# A helical minibinder on the surface of mitochondrial thioredoxin

The binder covers a surface of tetrapod mitochondrial thioredoxin that runs from the tryptophan, cysteine and proline of the active-site motif to a neighbouring short helix and the loop that follows it. The binder has 64 residues and meets this surface with two helices. All structures and binding changes here are computed from predicted interfaces, and none is measured.

Target sequence: MAQRLLLRRFLASVTSRKLPQGGWAPLTSKALQTPQCSPGGPARTVFTTRVCSTSFNIQDGPDFQDRVVNSETPVVVDFHAQWCGPCKILGPRLEKMVAKQRGKVVMAKVDIDDHTDLAIEYEVSAVPTVLAIKNGDVVDKFVGIKDEDQLEAFLKKLIG

Starting binder: GLARLRALKREYIRLVRRFHDALMALERNGEDSPANIAMVHRFFFPRFREAIRRMHAEARRLAQ

Each mutant is made from the incumbent, the best design so far, and compared with it. Residues belong to the binder unless assigned to the target.

## Arginine 17 to valine

The arginine 17 to valine mutant is predicted to bind far less tightly than the incumbent. Arg17, on the first helix, lies against target Trp83, and with valine the binder finds no reliable placement. A short, branched side chain probably cannot reach the indole ring.

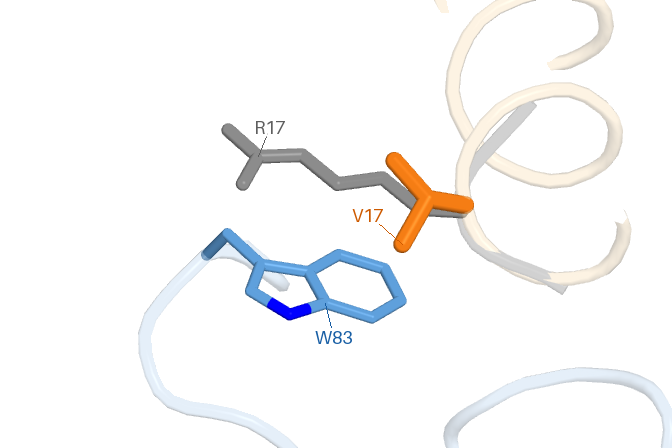
Arginine 17 to valine on the earlier pose beside target Trp83, with the old side chain gray, the new one orange and target residues blue. Throughout, dashed lines are the polar contacts of just the one model drawn; the discussion ignores those that don't recur across predictions.

## Arginine 17 to methionine

With arginine 17 changed to methionine, the modelled complex weakens greatly. Methionine is long and flexible, yet no dependable pose results. Target Trp83 may therefore favor arginine's flat, charged guanidinium group, which can stack on aromatic rings.

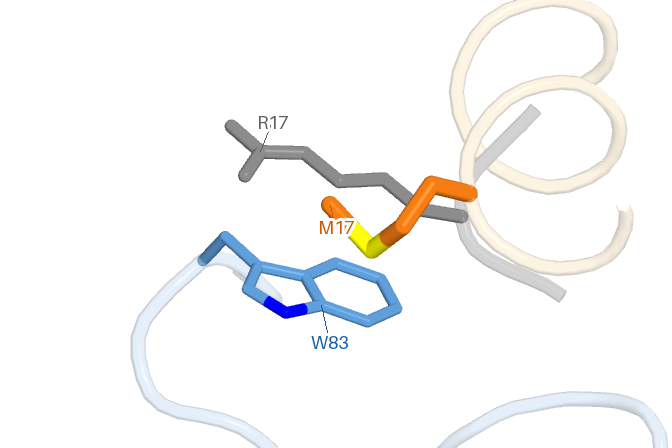
Arginine 17 to methionine, overlaid on the earlier pose beside target Trp83.

## Isoleucine 13 to asparagine

The calculations predict that changing isoleucine 13 to asparagine weakens binding sharply. Ile13, on the first helix, rests on target Ile112 and Thr116, whereas the mutant's position is uncertain. A polar amide would plausibly shed water here without gaining good hydrogen bonds.

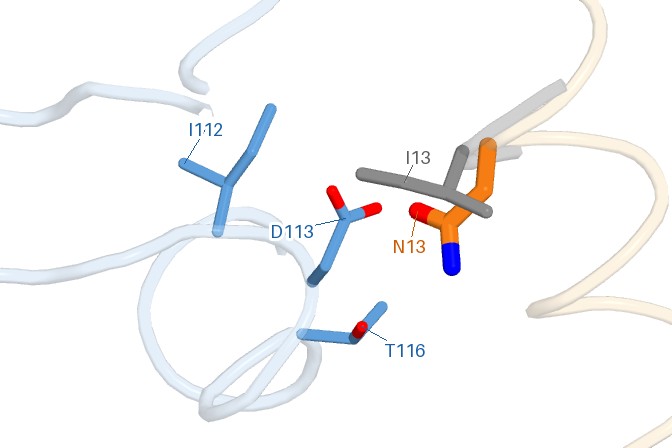
Isoleucine 13 to asparagine on the earlier pose, with target Ile112, Asp113 and Thr116.

## Phenylalanine 19 to threonine and histidine 56 to tryptophan

Taken together, phenylalanine 19 to threonine and histidine 56 to tryptophan make little difference to predicted binding. Either residue at 19 only grazes target Ser125 and Ala126. On the second helix, His56 brushes target Glu123, while Trp56 lies against target Leu7. The binder shifts, gaining contacts through Val16 and Ala59 but losing that of Lys9 with target Ile120. Neither edit is kept.

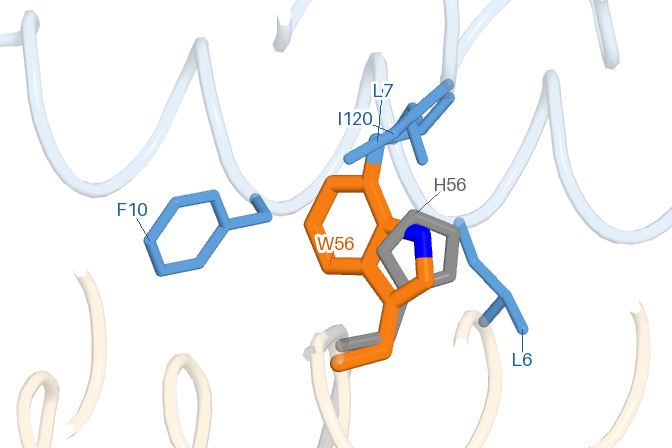
Histidine 56 to tryptophan, with the old binder overlaid on the new pose near target Leu6, Leu7, Phe10 and Ile120.

## Isoleucine 13 to histidine

The isoleucine 13 to histidine mutant is expected to bind much less tightly than the incumbent. Packing against target Ile112 and Thr116 gives way to an unresolved pose. As with asparagine, a polar group seems a poor substitute for branched hydrocarbon.

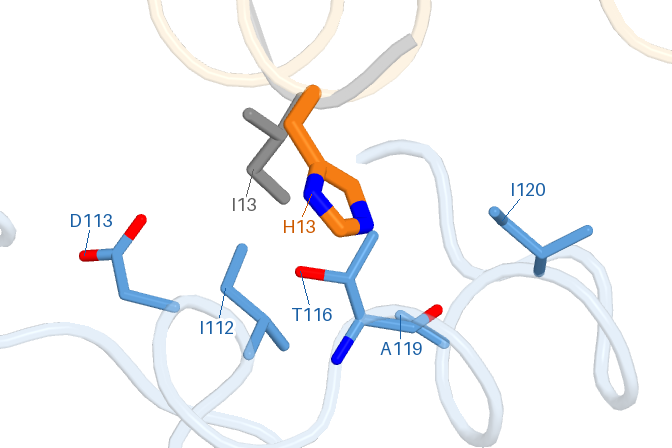
Isoleucine 13 to histidine on the earlier pose, near target Ile112, Thr116 and Ile120.

## Isoleucine 13 to histidine and methionine 24 to isoleucine

On changing isoleucine 13 to histidine and methionine 24 to isoleucine, the predicted complex weakens severely. Met24 touches target Pro86 in the incumbent, but the mutant cannot be placed reliably. His13 alone gives a large loss, so Ile24 offers no rescue and its own effect is unknown.

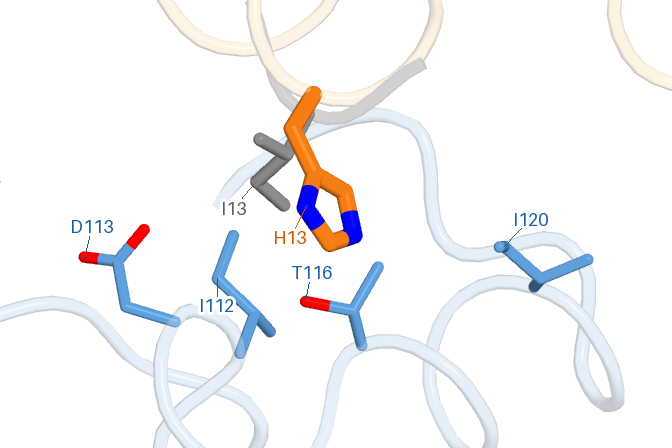
Isoleucine 13 to histidine in the double mutant, laid onto the earlier pose near target Ile112, Asp113, Thr116 and Ile120.

## Arginine 49 to methionine

In this screen, arginine 49 to methionine is predicted to weaken binding greatly. Arg49, on the second helix, has no persistent contact with the target, yet the mutant lacks a well-defined pose. The contacts do not explain this result.

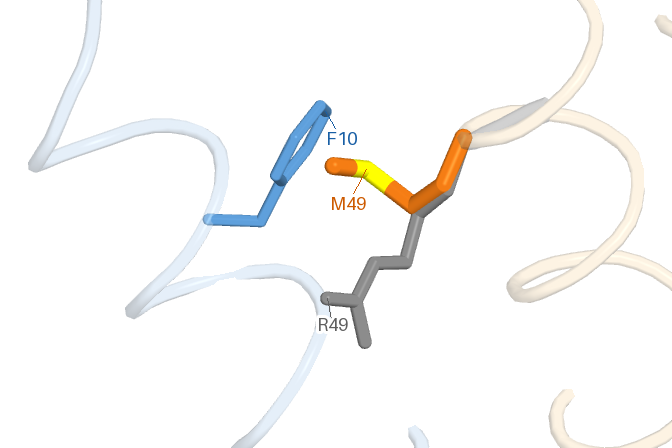
Arginine 49 to methionine on the earlier pose, with target Phe10.

## Phenylalanine 19 to lysine

Changing phenylalanine 19 to lysine amounts to a large gain in predicted binding. Phe19, on the first helix, only skims target Ser125 and Ala126, whereas Lys19 hydrogen-bonds to that serine. The binder shifts so that Tyr12 meets target Thr116 and Val16 meets target Ile112, while Lys9 leaves target Ile120. A flexible donor probably suits this polar loop better than a phenyl ring. This mutant becomes the incumbent.

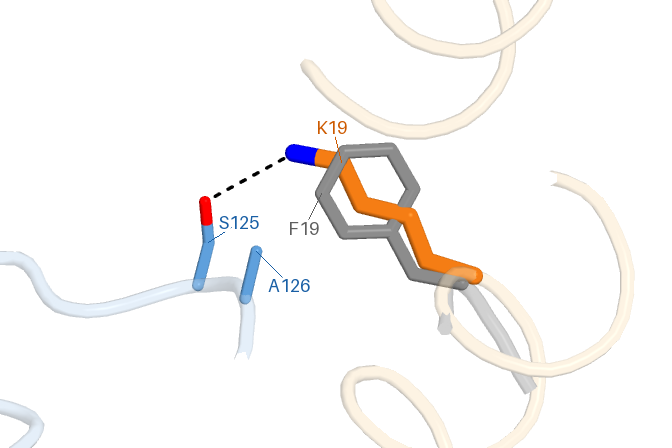
Phenylalanine 19 to lysine, with the old binder laid onto the new pose beside target Ser125 and Ala126.

## Valine 16 to histidine

The valine 16 to histidine mutant is predicted to bind less tightly than the incumbent. Val16 sits against target Ile112, Ser125 and Ala126. His16 keeps these, reaches target Trp83 and Val124, and hydrogen-bonds to the latter's backbone. Lys9 and Tyr12 also gain contacts, but Lys19 loses its bond to target Ser125. That loss, or the burial of a polar ring, may outweigh the added packing.

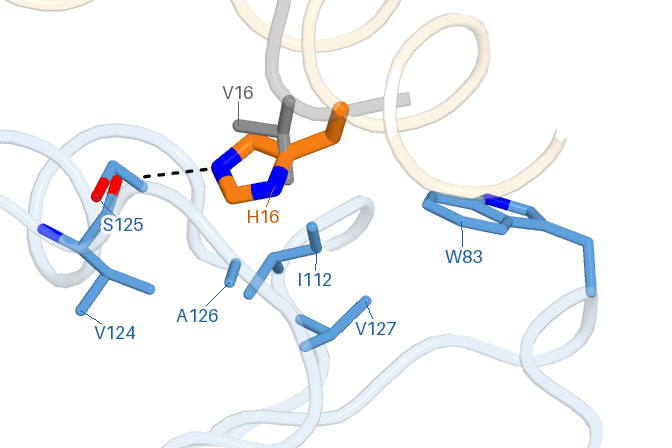
Valine 16 to histidine among target Trp83, Ile112 and Val124 through Val127.

## Histidine 20 to isoleucine

Owing to the edit of histidine 20 to isoleucine, the modelled complex becomes far weaker. His20, on the first helix, nestles against target Trp83, Cys84 and Pro86, and the mutant has no trustworthy pose. This site may need a flat ring or some polarity, both of which isoleucine lacks.

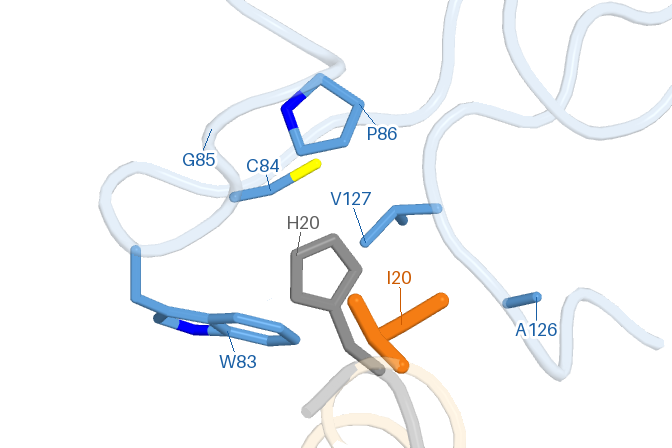
Histidine 20 to isoleucine beside target Trp83, Cys84, Gly85 and Pro86.

## Lysine 19 to asparagine

The calculations predict weaker binding for lysine 19 to asparagine. Lysine's hydrogen bond to target Ser125 is replaced by one to that residue's backbone. The binder moves, parting Tyr12 from target Thr116 and returning Lys9 to target Ile120. The shorter donor may require a less favorable placement.

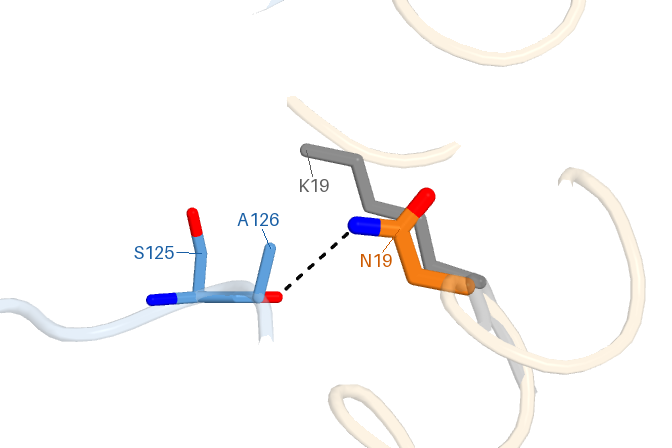
Lysine 19 to asparagine, with the old binder overlaid on the new pose by target Ser125 and Ala126.

## Phenylalanine 45 to aspartate and phenylalanine 48 to isoleucine

Together, phenylalanine 45 to aspartate and phenylalanine 48 to isoleucine are a gain for predicted binding. On the second helix, Phe45 has no lasting target contact, Asp45 grazes target Ser125, and Ile48 rests on that serine as Phe48 does. Ile52 now meets target Ile120 and Glu123, and Tyr12 reaches target Ala119, although Val16 leaves target Ile112 and Lys19 loses its hydrogen bond. Smaller side chains may let the helix settle closer, but neither edit can be credited alone. Both are carried forward.

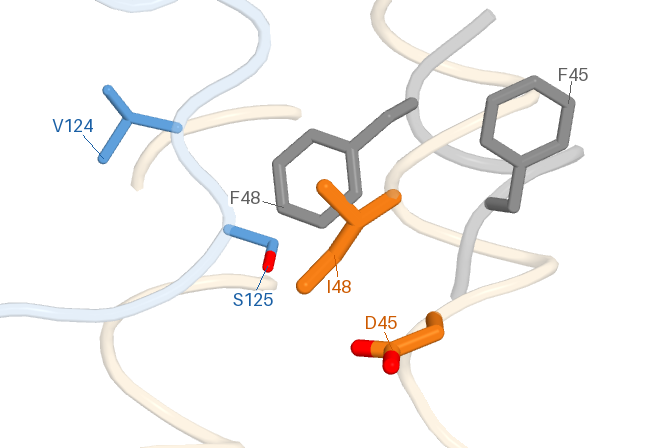
Phenylalanine 45 to aspartate and phenylalanine 48 to isoleucine, near target Val124 and Ser125.

## Valine 16 to isoleucine and histidine 56 to arginine

The mutant combining valine 16 to isoleucine and histidine 56 to arginine is expected to bind about as tightly as the incumbent. Ile16 retains the contact with target Ser125. Arg56 trades histidine's packing on target Leu7 for a salt bridge to target Glu123 and hydrogen bonds to the backbone of target Ile120 and Glu121. The cost of displacing water may offset these bonds. The incumbent stays.

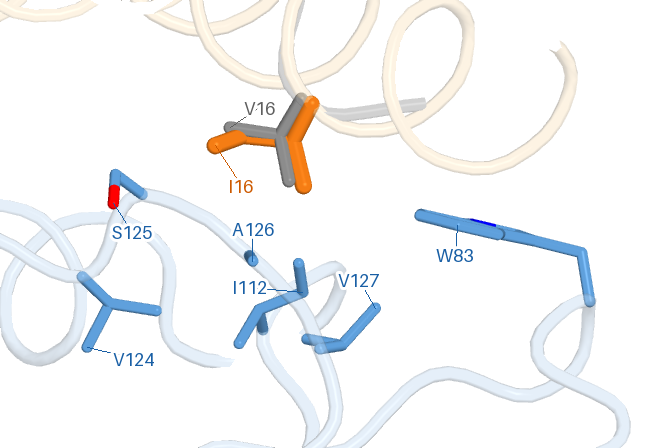
Valine 16 to isoleucine, with target Trp83, Ile112 and Val124 through Val127.

## Tyrosine 12 to leucine

With tyrosine 12 changed to leucine, the computed complex weakens greatly. Tyr12, on the first helix, spans target Thr116, Ala119 and Ile120 and hydrogen-bonds to the backbone of target Val124. Leu12 holds only target Ile120, and Ile52 loses target Glu123. Tyrosine's ring and hydroxyl apparently link the target's helix and loop in a way leucine cannot.

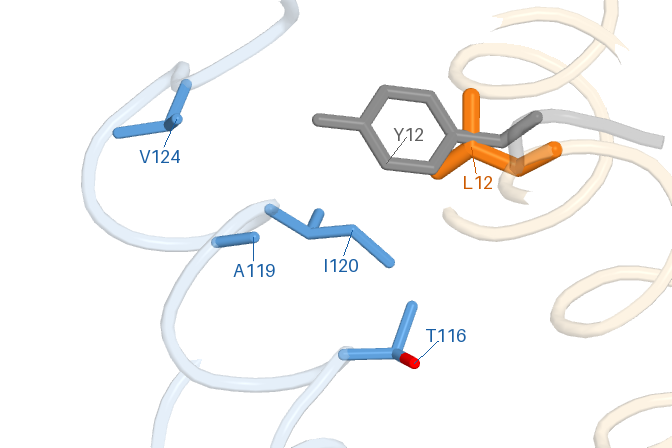
Tyrosine 12 to leucine beside target Thr116, Ala119, Ile120 and Val124.

## Arginine 60 to tyrosine

In this screen, arginine 60 to tyrosine is predicted to leave binding about unchanged. Arg60, near the end of the second helix, brushes target Gln3 and Leu7, and Tyr60 brushes only the glutamine. The position seems too peripheral to matter much, and the edit is dropped.

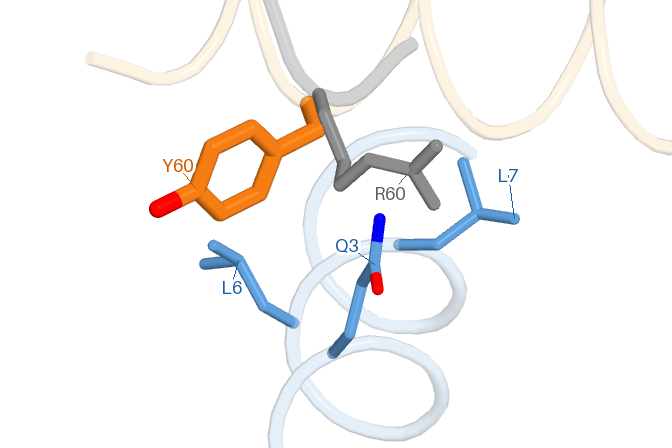
Arginine 60 to tyrosine near target Gln3, Leu6 and Leu7.

## Methionine 55 to valine

Changing methionine 55 to valine counts as a gain for modelled binding. Both side chains reach target Ile120 from the second helix, and in the mutant Lys9 recovers the salt bridge to target Asp117 seen in the starting design. Compact valine may provide the packing while giving up less freedom of motion. This mutant becomes the incumbent.

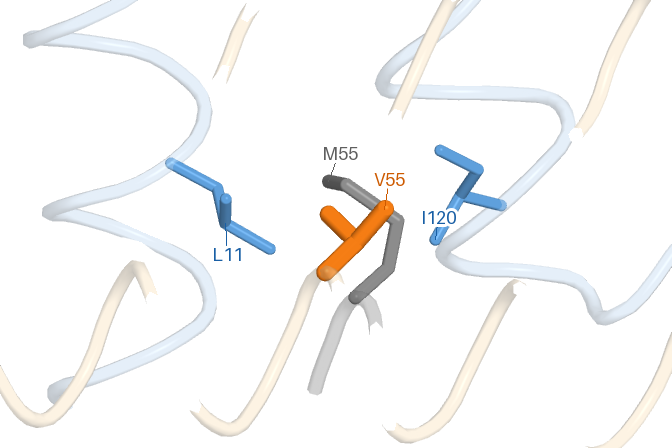
Methionine 55 to valine, with target Leu11 and Ile120.

## Leucine 5 to tryptophan and arginine 60 to tyrosine

The mutant with leucine 5 to tryptophan and arginine 60 to tyrosine is predicted to bind about as tightly as the incumbent. Glancing contacts become fuller ones, with Trp5 against target Phe10, Leu11 and Val14, and Tyr60 against target Gln3 and Leu7. Leu2 and Ala63 also meet this amino-terminal segment of the target, so extra packing there seems worth little. Neither edit is retained.

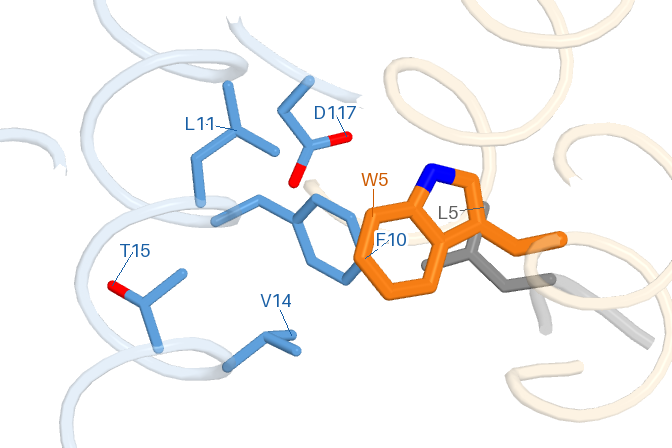
Leucine 5 to tryptophan near target Phe10, Leu11, Val14, Thr15 and Asp117.

## Alanine 59 to glutamate

After the edit of alanine 59 to glutamate, the modelled complex holds about as well as before. Ala59, on the second helix, touches target Leu11, whereas Glu59 brings a negative charge close to target Asp117. Water may screen the repulsion. The incumbent is unchanged.

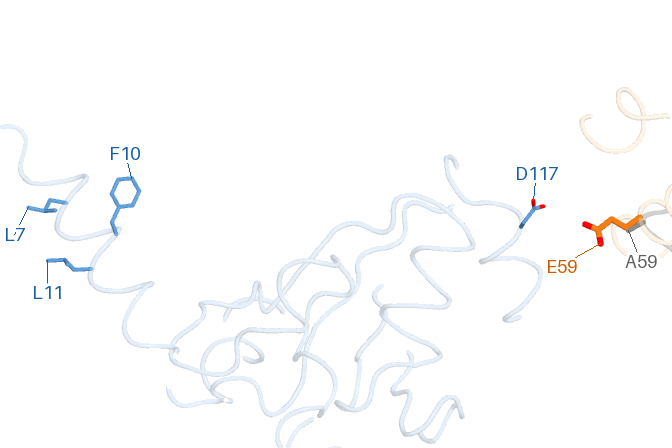
Alanine 59 to glutamate, with target Leu7, Phe10, Leu11 and Asp117.

## Tyrosine 12 to isoleucine and isoleucine 48 to serine

The calculations predict that tyrosine 12 to isoleucine with isoleucine 48 to serine weakens binding sharply. Ile12 keeps target Ile120 but loses tyrosine's other packing and its hydrogen bond. Ser48 scarcely reaches target Ser125, and Lys19 loses a bond to that serine's backbone, although Val16 gains target Ala126. The resemblance to the Leu12 mutant suggests that losing tyrosine contributes, but the two edits are not separated.

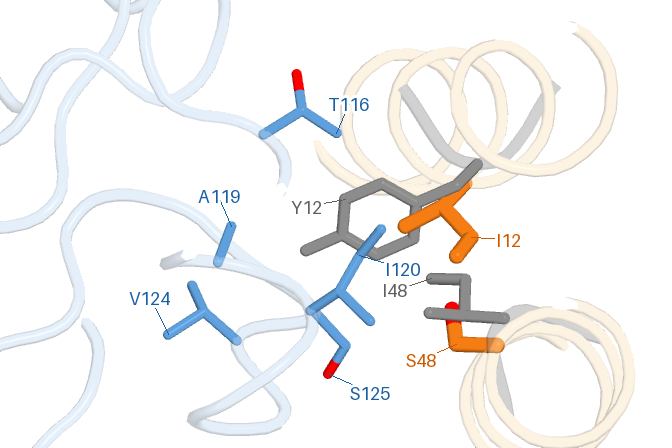
Tyrosine 12 to isoleucine and isoleucine 48 to serine, with target Thr116, Ala119, Ile120, Val124 and Ser125.

## The resulting design

The best design overall carries phenylalanine 19 to lysine, phenylalanine 45 to aspartate, phenylalanine 48 to isoleucine and methionine 55 to valine. It is predicted to bind far more tightly than the starting binder, and its interface is modelled with confidence.

Final binder: GLARLRALKREYIRLVRRKHDALMALERNGEDSPANIAMVHRFFDPRIREAIRRVHAEARRLAQ

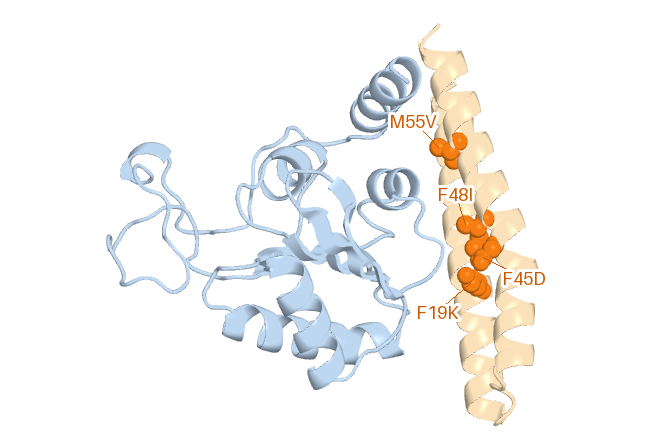
The final complex, with the target pale blue, the binder pale orange and side chains that differ from the start as orange spheres.

## What the predictions favor

The predictions favor an interface carried mainly by the first helix. Tyr12 lays its ring across target Thr116, Ala119 and Ile120 and bonds to the backbone of target Val124. Hydrophobic Ile13 covers target Ile112, Asp113 and Thr116, while Arg17 and His20 present flat, nitrogen-bearing groups around target Trp83. Facing target Ser125, a modest aliphatic residue is favored at 16 and a long hydrogen-bond donor, lysine, at 19. Lys9 pairs with target Asp117 and Met24 rests on target Pro86, although neither is tested alone.

On the second helix, the predictions favor compact, branched side chains: Ile48, introduced with Asp45, against target Ser125, and Val55 alongside Ile52 at target Ile120.

They disfavor aliphatic replacements for Tyr12 or His20, valine or methionine at 17, polar residues at 13 and histidine at 16. Arg49 is best left in place, although its role is unexplained. Added contacts from positions 5, 56 and 60 bring no clear predicted gain, so matching the chemistry of the central surface appears to count for more than enlarging the interface.